The binder, a nanobody, covers a mostly helical surface of regulatory protein RecX, where charged and nonpolar side chains lie close to the target's C-terminus. All structures and binding effects described here are inferred by computation, not observed.

Target sequence: MILQKPFPGKEIALQKLQRYCAFQERCHQEVRQKLYELSVYGDLQEEIVAELISENFLNEERFARTYARGKFRTRSWGRIRIQQELKQRKVSEYCIRKGMEEIEEEEYLKALQKIIAKKQAELAGEEEFAARQKTAQYAMRKGFESELIWAILRE

Starting nanobody: QVQLVESGGALVQPGGSLRLSCAASGFTVSGALMRWYRQAPGKEREWVAGINLVGGITKYEDSVKGRFTISRDDARNTVYLQMNSLKPEDTAVYYCAKLVVSSSGTVFYYWGQGTQVTVSS

This is the structural model for those sequences.
């Protein structure tokens, strides 16, 4: 990571950020960091962020939706982990709730059930209680709700 | 709106059989975690049987294993509990349930109204 580059001028910085946002969905934190790397600070940074929003290059709800759908479908992350990662990126509670709408209940339950079944099969040679504990720990690390995991394992 | 309607409860003699039905609406049973519970007079509601989404894997409380069978009919959107070799201890109100997770991460169940099973001579 190059810590900092010379300030390229406002118009060039804006064009670079438009391209950066067009390549993939970005959160505000990523955009602000990229601007910092271009030596753009303070009021000018806020002005460029506002322009990106006004031209729909930057949209926090769209980022949250894309992030949640992507992490759930490609990494099999549960809702707790997805929400924690969005909070770390300073996404608002409103946009986090909107992002979580991308995860349908039926798909979520199926994904969790598959994770549990696969992990239990991998542990088939172990004592039943120990296998349940390891399965629960694994699913919790993926970000699934502890209460839901145990309801599935015990019932 | 999620609705569960149980039926098939009756008075039977020990050793008899019953099949309970749970007609579901507002969701697809094949996409849900479906459970049977029962509650005897003066006791807490207890889990009896469950069927999972993947592979149709079934689980049973120890006292009913080998006697009860949970199944589902996806075309009719209905869950069944076949109860054989019934004992007086099986006397209870039987409830169909859908396991869900709230937006806050809390697990809860949608319940039906229940159907009474009485096993007595």
């Amino acid at each position: 990571m190059i810590l900092q580059k010379p300030f390229p001028g406002k118009e060039i910085a804006l064009q670079k950020l438009q391209r950066y946002c067009a390549f993939q969905e970005r959160c505000h934190q990523e955009v602000r960091q990229k601007l910092y790397e271009l030596s753009v600070y303070g009021d000018l940074q806020e002005e460029i962020v506002a322009e990106l929003i006004s031209e729909n290059f930057l949209n926090e709800e769209r980022f949250a939706r894309t992030y949640a759908r992507g992490k759930f479908r490609t990494r099999s992350w549960g809702r707790i982990r997805i929400q924690q990662e969005l909070k770390q990126r300073k996404v608002s509670e409103y946009c986090i709730r909107k992002g979580m709408e991308e995860i349908e209940e039926e798909e979520y339950l199926k994904a969790l059930q598959k994770i549990i079944a696969k992990k239990q099969a991998e542990l088939a040679g172990e004592e039943e209680f120990a296998a349940r504990q390891k399965t629960a720990q694994y699913a919790m690390r993926k970000g699934f709700e502890s209460e839901l995991i145990w309801a599935i394992l015990r019932e | 709106q999620v609705q569960l309607v149980e039926s098939g409860g009756a008075l039977v003699q020990p050793g008899g059989s019953l099949r309970l039905s749970c007609a579901a609406s507002g969701f697809t049973v094949s996409g849900a975690l479906m459970r049977w519970y029962r509650q005897a007079p003066g006791k807490e509601r207890e889990w009896v049987a469950g069927i999972n989404l993947v592979g149709g894997i079934t689980k049973y409380e120890d006292s009913v294993k080998g006697r009860f069978t949970i199944s589902r009919d996806d075309a009719r959107n209905t869950v069944y509990l076949q109860m054989n070799s019934l004992k007086p201890e099986d006397t209870a109100v039987y409830y169909c349930a859908k396991l869900v997770v709230s937006s806050s991460g809390t697990v809860f169940y949608y319940w039906g109204q229940g159907t009474q099973v009485t096993v007595s001579s």

Numbering is sequential along each chain, not an antibody scheme. Each trial alters the reference, the best design so far, and is compared with it.

Problem: The binder's Gly31, in CDR1, grazes the target's Glu106 and Leu109. What does serine in its place do?

Solution: Predicted binding is about the same, so the start remains the reference. Ser31 rests against Glu106 and hydrogen-bonds to it, but the binder's Lys98 loses its salt bridge to the target's Glu105, perhaps cancelling the gain.

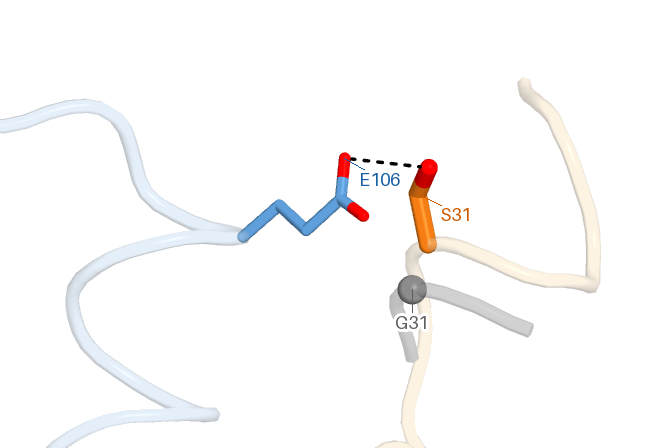
Serine (orange) in place of Gly31 (gray), with the target's Glu106 (blue). Only one of the repeated predictions is pictured each time, with dashes for its possible hydrogen bonds; a bond that most other predictions lack is treated as absent in the text.

Problem: In CDR1, Ser30 brushes the target's Lys110, while Arg35 lies against its terminal Glu155 in a salt bridge. What follows from arginine in place of Ser30 and valine in place of Arg35?

Solution: The variant is predicted to bind far worse, and no reliable pose emerges. Losing the charge pair with Glu155 is a plausible cause, though neither swap is tested alone.

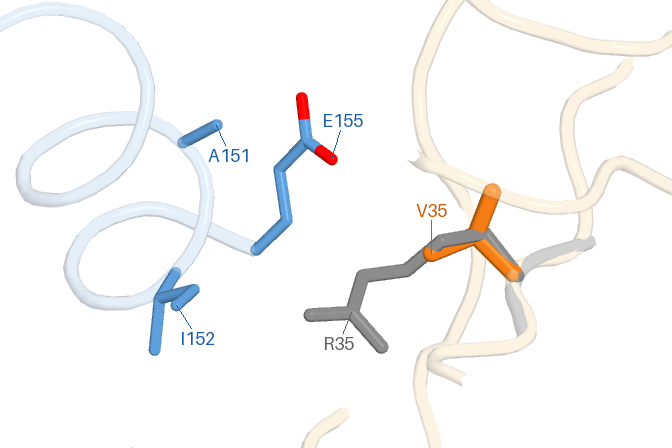
Valine in place of Arg35, overlaid on the reference pose, with the target's Ala151, Ile152 and Glu155.

Problem: Val101, in CDR3, sits against the target's Glu145 and Leu148. How does isoleucine fare in its place?

Solution: By the model, this design is more likely to bind, and it becomes the reference. Ile101 meets the same partners and may fill the space more fully with its extra carbon. The contacts alone do not explain the gain, since the binder's Lys98 and Leu99 let go of the target's Glu105 and Ala151.

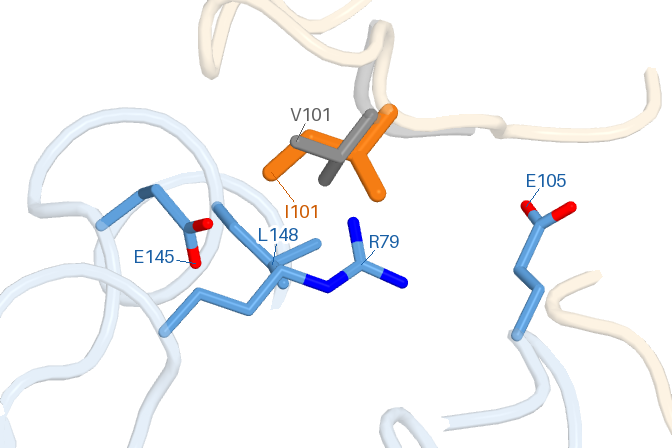
Isoleucine in place of Val101, with the target's Glu145 and Leu148.

Problem: Leu33, in CDR1, leans on the target's Leu109 and Ile152. In CDR3, Ile101 meets the target's Glu145 and Leu148, and Ser102 skims its Arg79. What about threonine in place of Leu33, valine in place of Ile101 and glycine in place of Ser102?

Solution: Predicted binding is far worse, with no dependable placement. Valine already serves in the start, which points to the other swaps: threonine may weaken a hydrophobic contact, and glycine may loosen the loop.

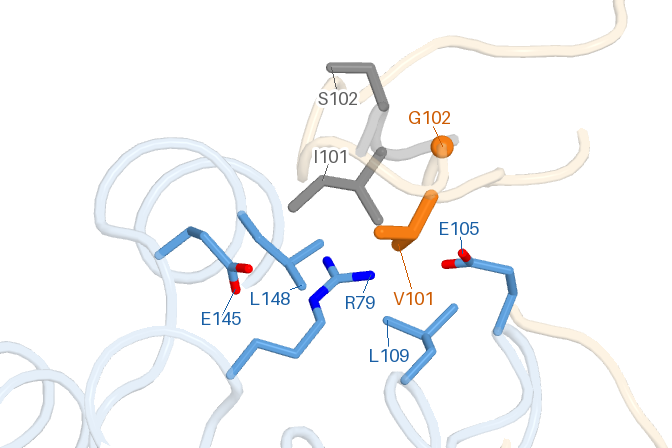
Valine in place of Ile101 and glycine in place of Ser102, with the target's Arg79, Glu145 and Leu148.

Problem: The binder's Gly31 just reaches the target's Glu106, and Ile101 rests on the target's Glu145 and Leu148. What happens with glutamine in place of Gly31 and valine in place of Ile101?

Solution: The model finds binding far less likely and cannot settle on a pose. Only Gln31 distinguishes this variant from the start, suggesting that a site that accepts serine has little room for a longer side chain.

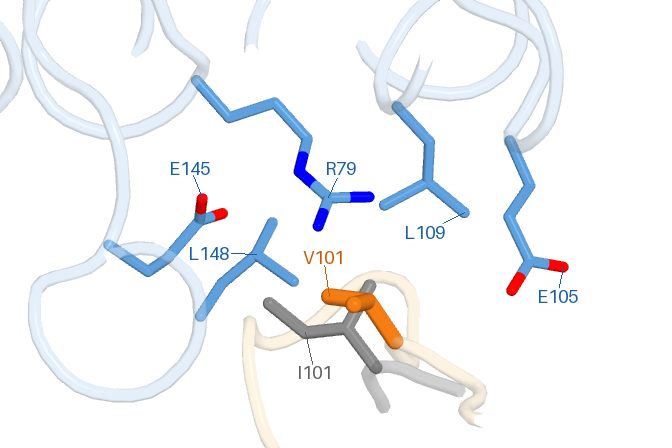
Valine in place of Ile101, with the target's Glu105, Glu145 and Leu148.

Problem: The binder's Leu33 touches the target's Leu109 and Ile152. In CDR2, Asn52 hydrogen-bonds to the target's Gln113, while Lys59 bonds to the target's backbone at Ile152 and Leu153 and lies along Glu155. What comes of isoleucine in place of Leu33, tyrosine in place of Asn52 and aspartate in place of Lys59?

Solution: This combination is predicted to bind worse. Ile33 keeps only Ile152, Tyr52 leans on Gln113 and bonds to the Ile152 backbone, and Asp59 forms a salt bridge with the target's Arg154. The binder's Arg35 and Trp47 find new contacts, but Arg35 and Tyr37 both release Glu155. The charge reversal may disrupt the grip on that acidic terminus, although it is not isolated here.

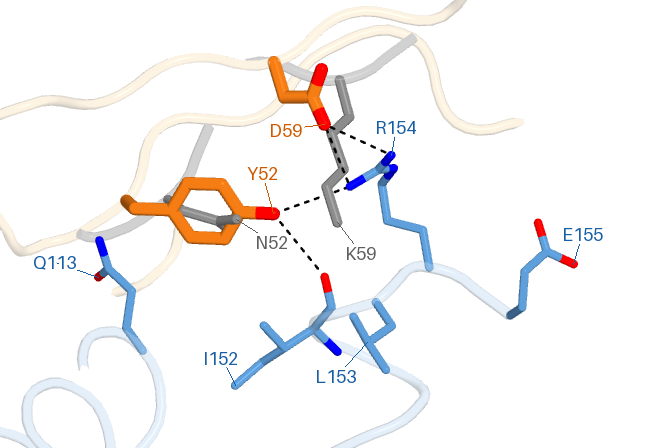
Tyrosine in place of Asn52 and aspartate in place of Lys59, with the target's Gln113, Ile152, Arg154 and Glu155.

Problem: Thr106, in CDR3, makes only glancing contact with the target's Glu147. What is the effect of isoleucine in its place?

Solution: Binding becomes far less likely by the model, and the pose is uncertain. So faint a contact does not explain this; the threonine hydroxyl may help shape the loop.

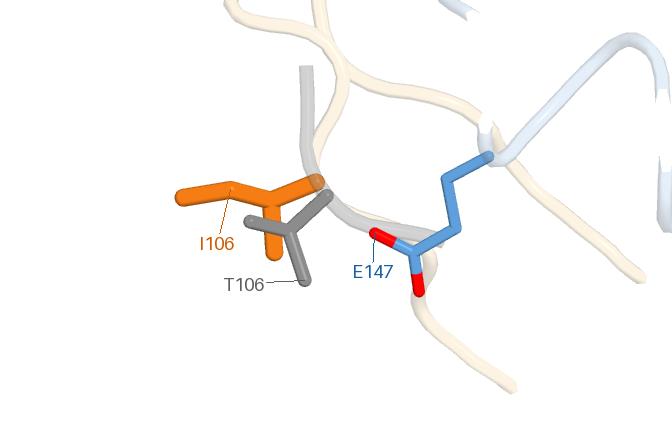
Isoleucine in place of Thr106, overlaid on the reference pose, with the target's Glu147.

Problem: The binder's Gly31 brushes the target's Glu106, and Ile101 adjoins the target's Glu145 and Leu148. How does the design respond to arginine in place of Gly31 and glutamine in place of Ile101?

Solution: It is predicted to bind far worse, without a trustworthy pose. Arginine may be too bulky despite the nearby acid, and polar glutamine may suit Leu148 poorly. Either swap could be responsible.

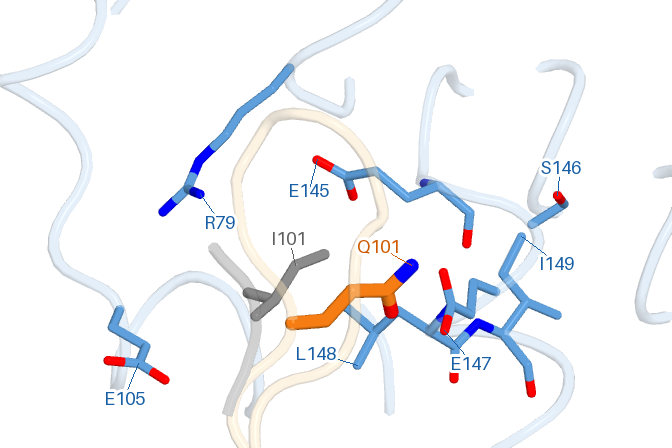
Glutamine in place of Ile101, overlaid on the reference pose, with the target's Glu145 and Leu148.

Problem: Leu53, in CDR2, covers the target's Leu109, Lys110 and Gln113, its backbone bonding to Gln113. The binder's Gly31 grazes the target's Glu106. What do glutamine in place of Leu53 and histidine in place of Gly31 bring?

Solution: The prediction is for far worse binding, with no clear docking arrangement. Lost hydrophobic cover over Leu109, crowding at position 31, or both could account for it.

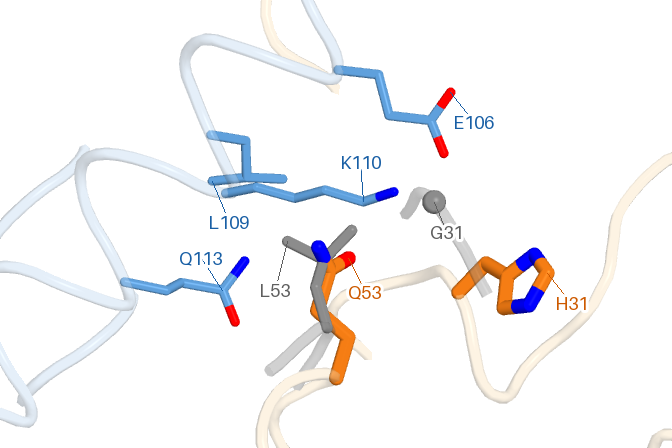
Glutamine in place of Leu53 and histidine in place of Gly31, with the target's Glu106, Leu109, Lys110 and Gln113.

Problem: In CDR3, Val100 skims the target's Glu105, Ile101 meets its Glu145 and Leu148, and Ser103 has no lasting partner. What results from serine in place of Val100, valine in place of Ile101 and proline in place of Ser103?

Solution: This design is predicted to bind far better, and all three swaps enter the reference. Ser100 and the Val101 backbone hydrogen-bond to Glu105, which regains its salt bridge with the binder's Lys98. Val101 nestles against the target's Tyr108 and Leu148, and the Pro103 backbone bonds to its Arg79, though the binder's Val107 loses a backbone bond to the target's Glu147. Together, the swaps probably reseat the loop around Glu105.

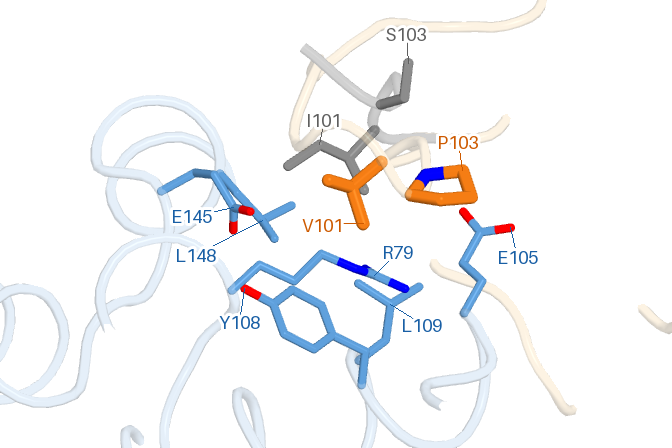
Valine in place of Ile101 and proline in place of Ser103, with the target's Arg79, Glu105, Tyr108 and Leu148.

Problem: The binder's Val101 now touches the target's Tyr108 and Leu148 and bonds through its backbone to Glu105. What does glutamate in its place do?

Solution: The model rates binding far less likely and offers no firm pose. A negative charge is probably costly against nonpolar side chains and near the target's Glu105 and Glu145.

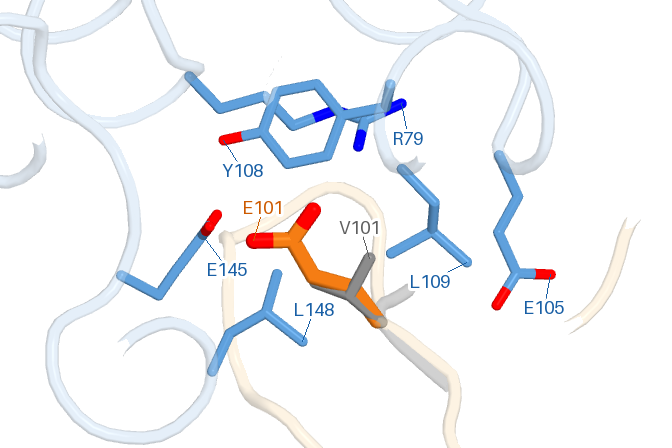
Glutamate in place of Val101, overlaid on the reference pose, with the target's Glu105, Tyr108, Glu145 and Leu148.

Problem: In CDR3, the Pro103 backbone hydrogen-bonds to the target's Arg79, and Tyr109 to its Glu155. How do tryptophan in place of Pro103 and asparagine in place of Tyr109 compare?

Solution: Predicted binding hardly changes, and the reference stays. Trp103 lies on the target's Arg97 and Met100, and Val101 picks up the target's Glu145, while Asn109 has no stable partner. Added packing may offset the lost bonds.

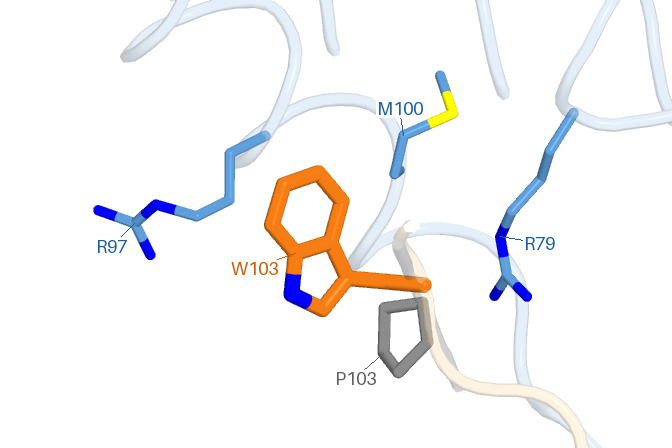
Tryptophan in place of Pro103, with the target's Arg79, Arg97 and Met100.

Problem: The binder's Leu53 spans the target's Leu109, Lys110 and Gln113, and its Tyr109 hydrogen-bonds to the target's Glu155. What about phenylalanine in place of Leu53 and arginine in place of Tyr109?

Solution: The pair is predicted to bind better and is carried forward. Phe53 keeps leucine's contacts and adds the target's Glu106, while Arg109 forms a salt bridge with Glu155. The broader ring, the charge pair or both may outweigh the packing lost by the binder's Asn52 and Val54 against the target's Gln113 and Lys114, respectively.

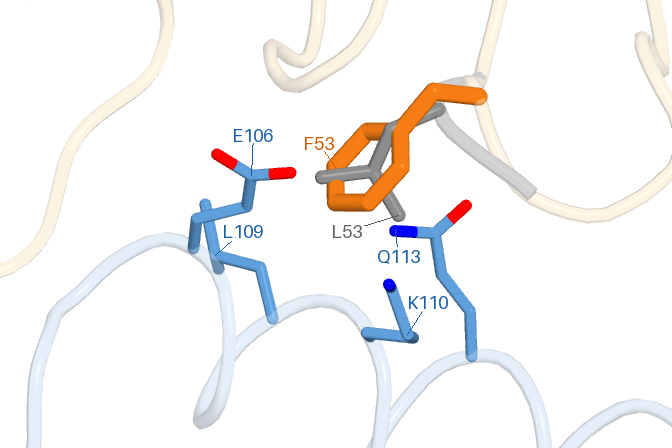
Phenylalanine in place of Leu53, with the target's Glu106, Leu109, Lys110 and Gln113.

Problem: Gly50, in CDR2, makes no consistent contact with the target. What happens with tyrosine in its place?

Solution: The variant is far less likely to bind, by the model, and cannot be placed reliably. The contacts give no explanation, but a large ring may crowd neighbouring binder side chains.

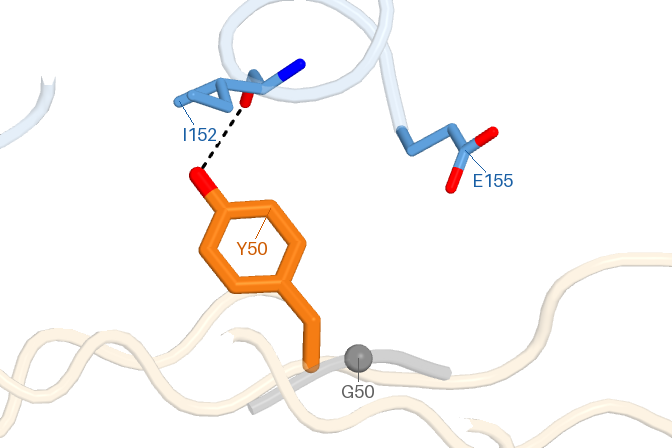
Tyrosine in place of Gly50, with the target's Ile152 and Glu155.

Problem: In CDR3, Ser100 bonds to the target's Glu105, Pro103 now rests on its Met100 and Glu101, and Val107 on its Glu147 and Leu148. What follows from asparagine in place of Ser100, tyrosine in place of Pro103 and aspartate in place of Val107?

Solution: Far worse binding is predicted. Tyr103 touches the target's Arg79, Arg97 and Met100 and bonds to Gln83, but Asn100 scarcely reaches Glu105 and Asp107 disengages. The lost hydrogen bond and an acid placed near Glu147 are both plausible causes.

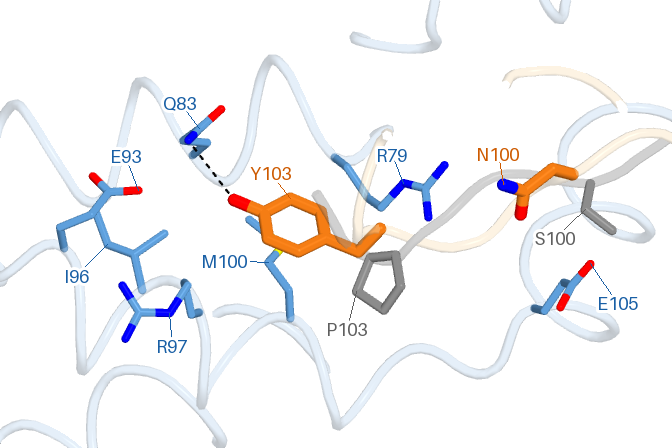
Tyrosine in place of Pro103 and asparagine in place of Ser100, with the target's Arg79, Gln83, Arg97, Met100 and Glu105.

The best design overall differs from the start by Phe53, Ser100, Pro103 and Arg109, with valine back at position 101. It is predicted to bind far better than the start, with a confidently modelled interface.

Final nanobody: QVQLVESGGALVQPGGSLRLSCAASGFTVSGALMRWYRQAPGKEREWVAGINFVGGITKYEDSVKGRFTISRDDARNTVYLQMNSLKPEDTAVYYCAKLSVSPSGTVFRYWGQGTQVTVSS

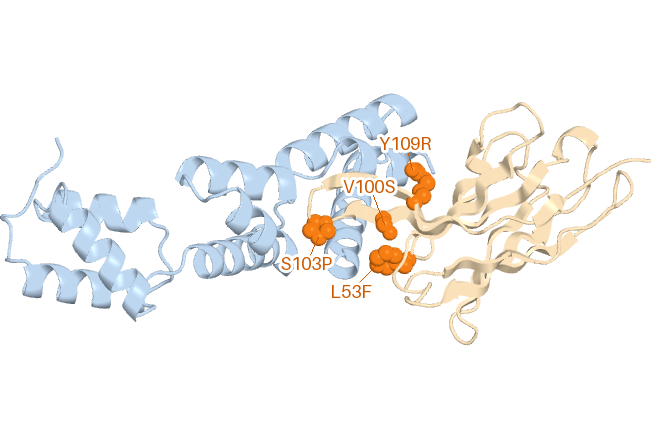
The final complex, with the target pale blue, the binder pale orange and side chains that differ from the start as orange spheres.

The predictions favor a binder that surrounds two of the target's acids. Glu155 draws positive charges from Arg35, Lys59 and Arg109, supported by the framework's Tyr37 and Trp47. Glu105 takes a salt bridge from Lys98 and hydrogen bonds from Ser100 and the Val101 backbone.

Nonpolar side chains carry much of the rest: the binder's Leu33 and Phe53 over the target's Leu109, and Val107 with valine or isoleucine at position 101 over its Leu148. Proline at binder position 103 belongs to the favored loop, though tryptophan is tolerated in one combination.

On the binder, the predictions argue against bulk at positions 31 and 50, glutamate at 101 and isoleucine at 106. Less directly, since these swaps come with others, they also disfavor removing Arg35, placing acids at 59 or 107, and putting polar side chains at 33, 53 or 101.